# Tuning a nanobody against a DUF2922 protein

How do you cover a greasy patch between a helix and a strand while satisfying the backbone groups and charged side chains around it? That is the problem posed by this site on the DUF2922 domain-containing protein of Negativicoccus succinicivorans. Every structure and binding effect here comes from computation, not experiment.

Target sequence: MKTLQMIFTAGSTTGTLSLREPKDGLTLAAVQAVAQKIATDGVFADVNGKYSEFVKAQMIERTVTELA

Starting nanobody (VHH): QVQLVESGGGLVQAGGSLRLSCAASGSSFYVLGGGWYRQAPGKERELVAAIDAGGGTDYADSVKGRFTISRDNAKNTVYLQMNSLKPEDTAVYYCNFEVIEIRGRSLEYYDYWGKGTPVTVSS

Here is the predicted structure of the unmutated complex.
Amino acid sequence: MKTLQMIFTAGSTTGTLSLREPKDGLTLAAVQAVAQKIATDGVFADVNGKYSEFVKAQMIERTVTELA
Amino acid sequence: QVQLVESGGGLVQAGGSLRLSCAASGSSFYVLGGGWYRQAPGKERELVAAIDAGGGTDYADSVKGRFTISRDNAKNTVYLQMNSLKPEDTAVYYCNFEVIEIRGRSLEYYDYWGKGTPVTVSS
């Protein structure tokens, strides 16, 4: 299972927006363009502050192997 | 919710040109990518051209050099310029948008598909 994380500044720390199961072939350029617009629109915040600047994107892949 | 409006298809003679457009409308969404697929009778739907939010493009080998995809981010619209058309290009062309929708305090990924735009290229 893959999860895309978009990390933003939030006041003096960071906040994260996550998307489950993004398509294959998603580029940083595409994710950055969208994340920058999300930050500019100011539509998310948490207790630490508004998600105001895109910091980085990362893909987390989790694999589960059942013990035999 | 996102709705797609397609236009620009029709009948054209071989060697001619057509321009397809596809506009996404709705509220609370962000476009990750858009493009066109096509399906000829009795065949599987295949990618024709795609463009992502960062400007990266991808084309089927059979259309490279003849088709150009572009976008207008302000209008959430993608365009396909189809030049030097061949009878083999005859198909129904479906636009596709890949979006992130705001759902309350979360984001969700969705694919949206147009109804299809018939293109016929006569010899």
């Amino acid at each position: 299972m893959k999860t895309l994380q978009m990390i933003f500044t939030a006041g003096s720390t960071t906040g994260t927006l996550s998307l489950r199961e993004p398509k294959d072939g998603l580029t940083l350029a595409a994710v950055q363009a969208v994340a920058q617009k999300i930050a500019t629109d100011g539509v998310f915040a948490d207790v630490n502050g508004k998600y105001s600047e895109f910091v980085k994107a990362q893909m987390i892949e989790r694999t589960v192997t059942e013990l035999a | 919710q996102v709705q797609l409006v397609e236009s620009g298809g029709g009948l054209v003679q071989a060697g001619g040109s057509l321009r397809l457009s596809c506009a996404a409308s709705g509220s609370s969404f962000y476009v990750l990518g858009g493009g066109w697929y096509r399906q000829a009778p009795g065949k599987e739907r295949e990618l024709v051209a795609a463009i992502d939010a960062g400007g990266g493009t991808d084309y089927a080998d059979s259309v490279k050099g003849r088709f150009t995809i572009s976008r207008d981010n302000a209008k959430n619209t993608v365009y396909l310029q189809m030049n030097s058309l061949k009878p083999e290009d005859t198909a129904v062309y479906y636009c596709n948008f890949e979006v992130i929708e705001i759902r309350g305090r979360s984001l969700e990924y969705y694919d949206y598909w147009g109804k299809g735009t018939p293109v016929t290229v006569s010899s």

Numbering is sequential along each chain, with no antibody scheme. Each mutant is built on the current lead, initially the starting nanobody, and compared with it.

## 1. E98Q

E98Q: no predicted change in binding. In CDR3, E98 forms a salt bridge with target K23. Glutamine still rests against that lysine and hydrogen-bonds to it, so a neutral polar partner seems sufficient here. The starting design remains the lead.

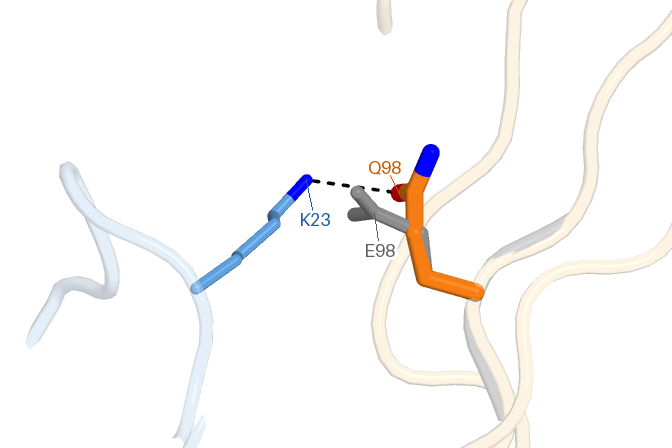
E98Q beside target K23, with the old side chain gray, the new one orange and target residues blue. Here and below, any dashes link polar atoms that lie close in one sampled model; some don't hold up in repeat predictions, and the text doesn't count them.

## 2. Y30R/E98S

Set against the current lead, Y30R/E98S shows inferior predicted binding. Y30 in CDR1 lies across target helix residues V34, K37 and I38 and hydrogen-bonds to D41. The mutant cannot be placed reliably, so its contacts are unknown. Arginine probably replaces that ring poorly, but serine may also be too short to reach target K23.

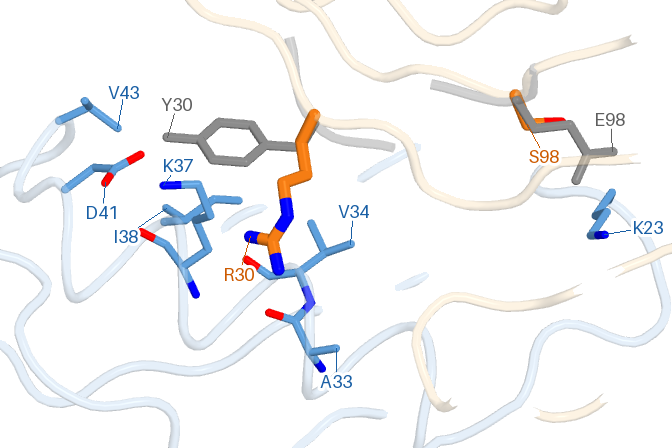
Y30R/E98S laid onto the earlier pose, with target K23, V34, K37, I38 and D41.

## 3. A53H

According to the prediction, A53H makes the nanobody worse at holding the target. A53 in CDR2 sits against target A30, and no dependable pose emerges with histidine. The likely explanation is that an imidazole ring needs more room than this close approach to the helix allows.

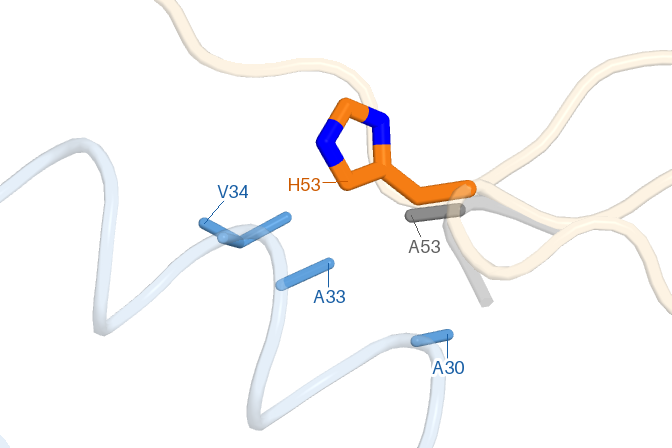
A53H near target A30, A33 and V34.

## 4. I100K/I102R/R105K/E108N

For I100K/I102R/R105K/E108N, computed affinity falls sharply. In the lead's CDR3, I100 contacts target L19, I102 contacts target F44, and R105 hydrogen-bonds to the target backbone at A45. Binder E108 only grazes L19.

The mutant's binding mode is unresolved. Putting charges where isoleucines cover hydrophobic surface is the obvious suspect, since charged groups are costly to strip of water, but the four mutations are not separated.

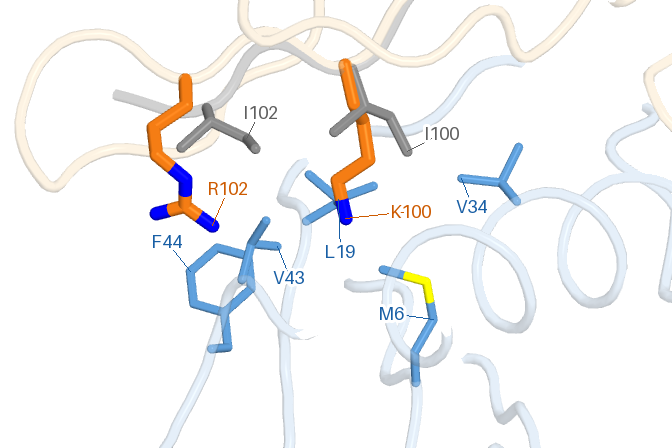
I100K and I102R laid onto the earlier pose, with target M6, L19, V34, V43 and F44.

## 5. G56A/R105H

With G56A/R105H, the nanobody is predicted to bind more tightly. Where R105 bonds to the backbone of target A45, H105 lies against target F44 and hydrogen-bonds to D46 and Y51. Its backbone also pairs with that of target S18. Nearby, binder I100 picks up target V34 and binder I102 picks up L17 and I38, while binder L107 leaves F44.

A compact ring that both packs and hydrogen-bonds plausibly suits this mixed surface. Position 56 in CDR2 has no lasting contact before or after, though an indirect contribution remains possible. Both mutations carry forward.

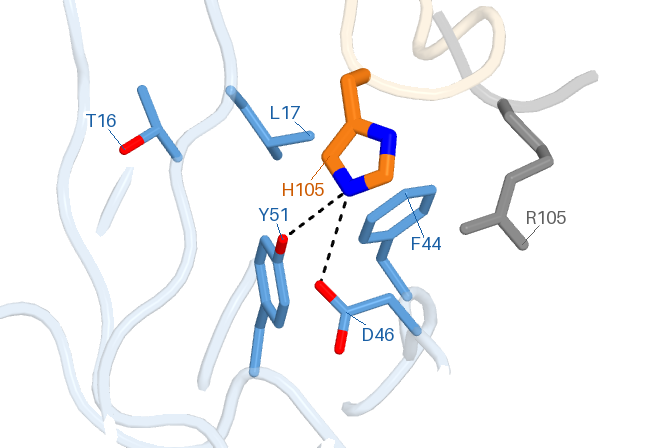
R105H with target T16, L17, F44, D46 and Y51, the old binder laid onto the new pose.

## 6. L32Q/D52G

L32Q/D52G: a much worse binder in the model. L32 in CDR1 provides hydrophobic contact around target L26, while D52 in CDR2 hydrogen-bonds to target T27 and touches A30. No trustworthy complex is obtained for the mutant. Glutamine makes a greasy contact polar and glycine removes a hydrogen-bonding side chain, so either could be responsible.

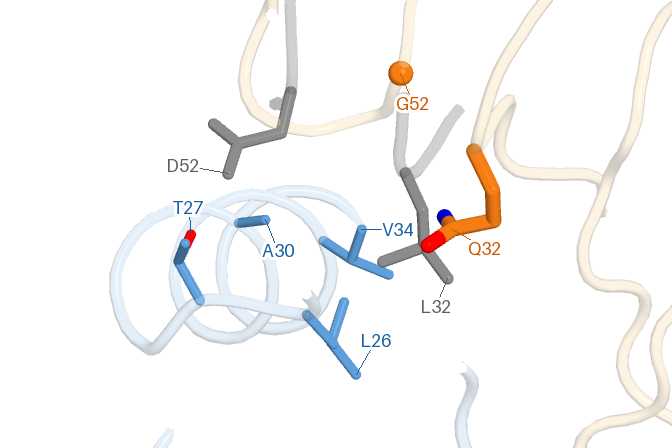
L32Q/D52G with target L26, T27, A30 and V34.

## 7. G54V

Compared with the current lead, G54V has far inferior predicted binding. G54 in CDR2 merely brushes target A29 and A30. Valine makes real contact with A29, and binder I102 and Y109 gain target V43 and L19, respectively.

However, binder D52 loses its hydrogen bond to target T27, and binder I100 and I102 lose V34 and L17. The added bulk seems to shift how the nanobody sits, costing more than the new packing returns.

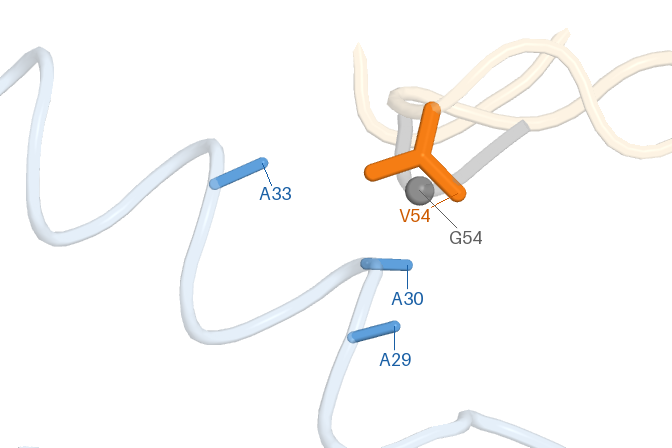
G54V beside target A29, A30 and A33.

## 8. Y109E

The prediction has Y109E making the nanobody better at holding the target. Y109 in CDR3 simply leans on target K23. Glutamate keeps that contact, adds L19 and hydrogen-bonds to the K23 backbone. You might expect a salt bridge with the lysine, but the modelled bond is to its main chain, which may help pin the loop. Y109E joins the lead.

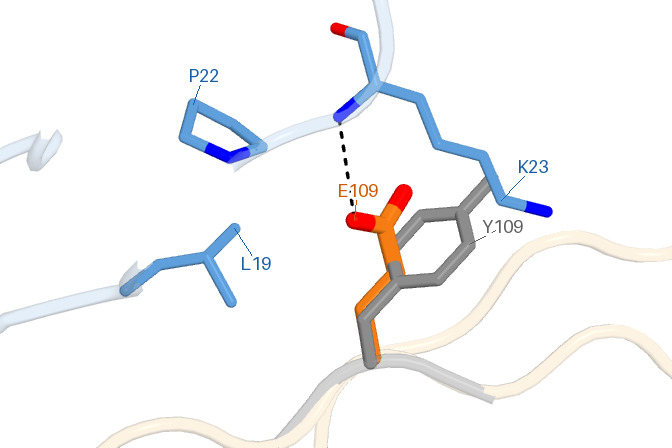
Y109E with target L19, P22 and K23.

## 9. D58N/I100L/S106E/E108D

For D58N/I100L/S106E/E108D, predicted affinity rises. The clearest change is at binder position 100, where isoleucine contacts target V34 and leucine contacts L19 instead. Binder E106 skims target S18, as serine does, and also R20. Position 108 still only grazes L19, and position 58 in CDR2 makes no stable contact.

Leucine's shape may fit better, and glutamate may benefit from the nearby arginine, but these contacts do not settle the cause. All four mutations carry forward.

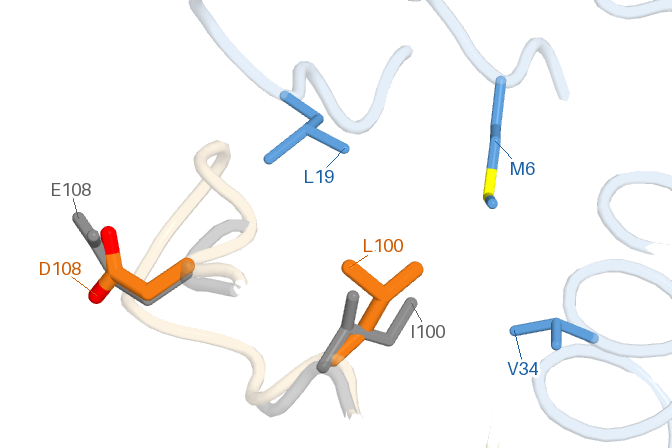
I100L and E108D with target M6, L19 and V34.

## 10. L32I/L100A/I102F/E106Q

As for L32I/L100A/I102F/E106Q, it is expected to bind far more loosely. On the binder, I32 hardly reaches target L26, A100 loses L19, and F102 keeps F44 but gives up I38. The hydrogen bonds from binder D52 to target T27 and from binder H105 to target S18 also disappear.

New contacts, including Q106 against target R20, do not compensate. The substitutions at 32, 100 and 102 are all nonpolar, which suggests that size and shape matter as well as hydrophobicity.

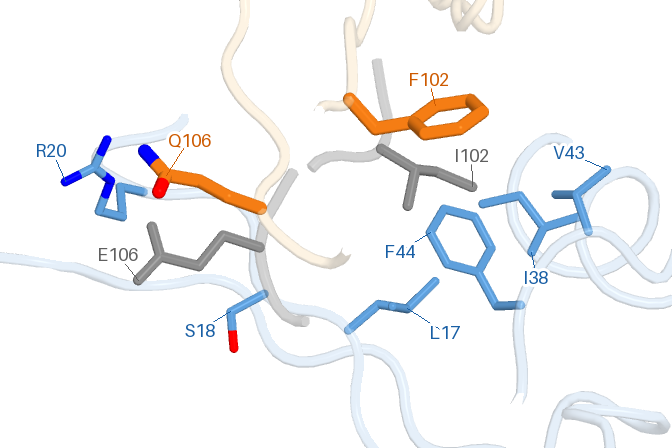
I102F and E106Q with target L17, S18, R20, I38, V43 and F44.

## 11. E109I

E109I: a much worse binder by prediction. Isoleucine touches target L19 and P22, but its side chain cannot hydrogen-bond to the K23 backbone. Binder H105 also loses its backbone pairing with target S18, and binder I102 loses I38, despite some new packing elsewhere. This single mutation suggests that glutamate's polar anchor helps position much of CDR3.

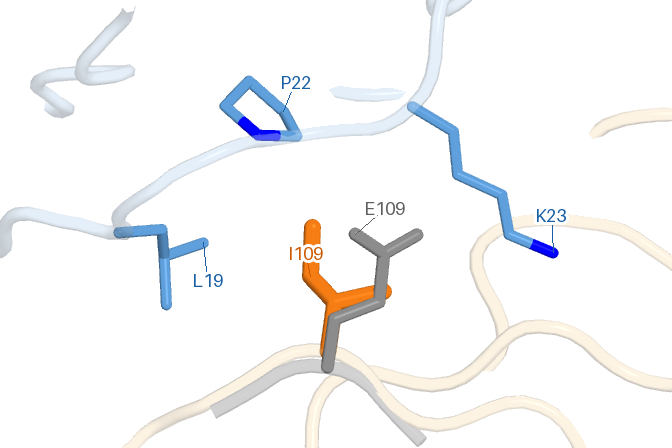
E109I with target L19, P22 and K23.

## 12. G104S/H105G

Against the current lead, the computed binding of G104S/H105G is far inferior. G105 retains only a glancing contact with target F44, and the hydrogen bonds to S18, D46 and Y51 are gone. S104 loses glycine's slight touch on target L17 and F44. Removing the histidine is the likelier cause, although serine could also restrict the loop's shape.

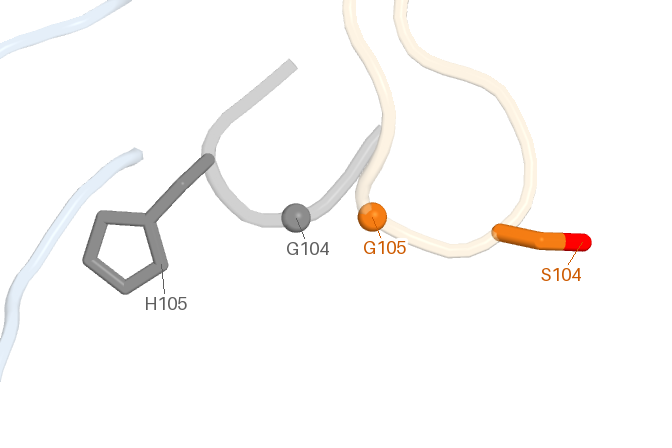
G104S/H105G, the old binder laid onto the new pose, with no target residue close enough to draw.

## 13. L32G/A53S/L107Y/E109D

According to the model, L32G/A53S/L107Y/E109D leaves the nanobody much worse at holding the target. In the lead, L107 in CDR3 contacts target M6, L17, S18 and L19 and pairs its backbone with S18.

With no reliable mutant pose, the reasons are guesses. Tyrosine may crowd that strand, aspartate may fall short of the target K23 backbone, and glycine has no side chain to offer target L26. Serine also adds polarity beside target A30.

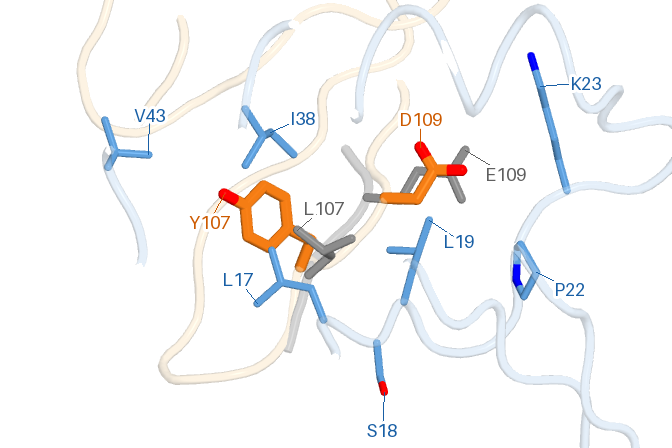
L107Y and E109D with target L17, S18, L19, P22, K23, I38 and V43.

## 14. V31L/A53Y/G104W/E109W

For V31L/A53Y/G104W/E109W, expected affinity drops steeply. Every mutation adds bulk, and the complex cannot be modelled with confidence. In the lead, V31 in CDR1 and G104 in CDR3 make only marginal contact. Tyrosine at 53 may crowd target A30, as suspected for histidine, and tryptophan at 109 removes the carboxylate that suits the target K23 backbone. No single culprit is established.

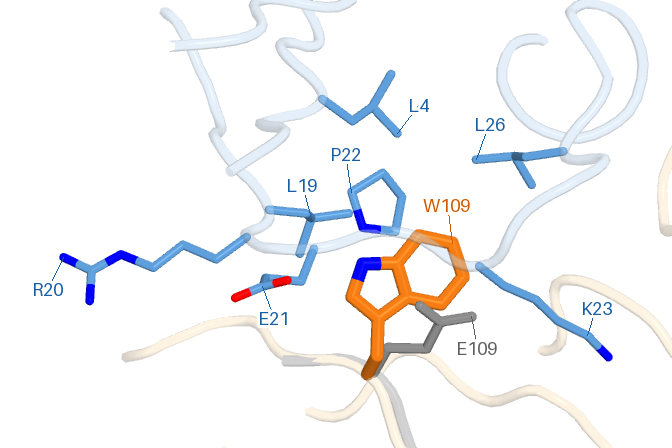
E109W with target L4, L19, R20, E21, P22, K23 and L26.

## 15. G54M/I102V

With G54M/I102V, predicted binding is much looser. M54 reaches target A29 and A33, but binder D52 loses both T27 and A30, echoing G54V. The shorter V102 holds target F44 and loses I38. Displacement of CDR2 and thinner hydrophobic packing could both contribute.

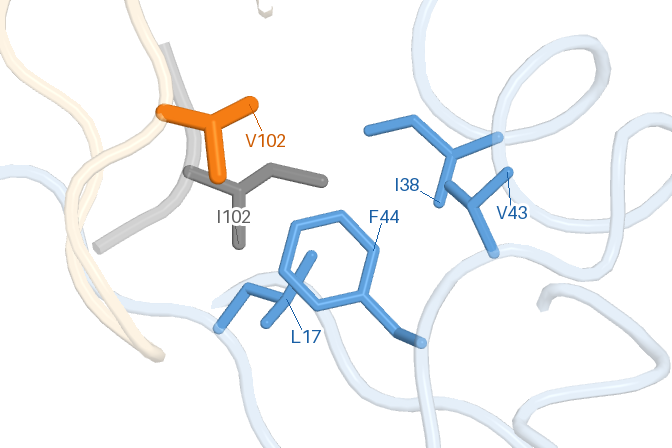
I102V with target L17, I38, V43 and F44.

## 16. V31T/G104Y/H105M/D111Q

V31T/G104Y/H105M/D111Q: a far worse predicted binder. M105 preserves contact with target F44 but none of histidine's hydrogen bonds. Q111 in CDR3 loses aspartate's salt bridge to target K23, although binder E98 takes up that lysine. Binder L107 also loses its backbone bond to target S18.

T31 stays peripheral and Y104 finds no lasting partner. Packing alone apparently cannot replace the polar network, though the blame cannot be assigned to one mutation.

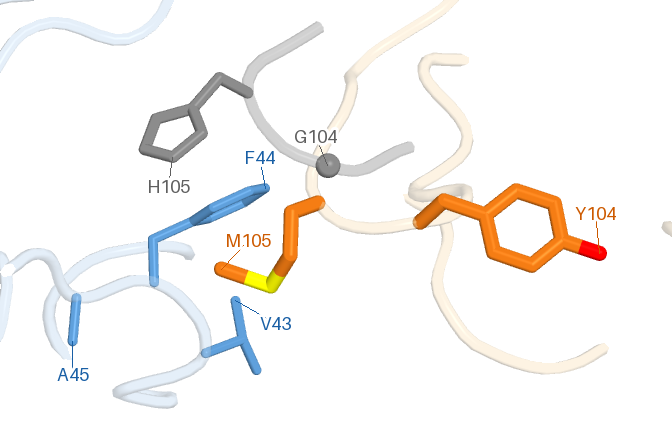
H105M and G104Y with target V43, F44 and A45, the old binder laid onto the new pose.

## What this target wants

The best design is mutant 9, which carries G56A/D58N/I100L/R105H/S106E/E108D/Y109E and is predicted to bind far better than the start, with a confidently modelled interface.

Final sequence: QVQLVESGGGLVQAGGSLRLSCAASGSSFYVLGGGWYRQAPGKERELVAAIDAGGATNYADSVKGRFTISRDNAKNTVYLQMNSLKPEDTAVYYCNFEVLEIRGHELDEYDYWGKGTPVTVSS

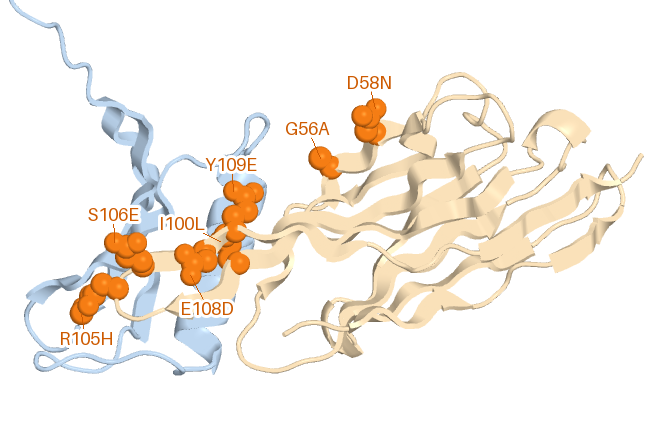
The final complex, with the target pale blue, the binder pale orange and side chains that differ from the start as orange spheres.

Along the target helix and its adjoining loop, the predictions favor keeping the binder's aromatic Y30, aliphatic L32 and hydrogen-bonding D52, with small residues at 53 and 54. In CDR3, they favor well-fitted aliphatic side chains: L100 on target L19, I102 on I38 and F44, and L107 along the strand.

Around that core, they favor specific polar partners. Binder H105 bonds to target D46 and Y51, the backbones of 105 and 107 pair with target S18, and binder E109 and D111 engage the backbone and charge of target K23, respectively.

The single mutants argue most directly against bulk at 53 or 54 and against replacing E109 with an aliphatic residue. The combined mutants suggest, less certainly, that you should also avoid charging or shrinking the hydrophobic contacts and giving up histidine at 105.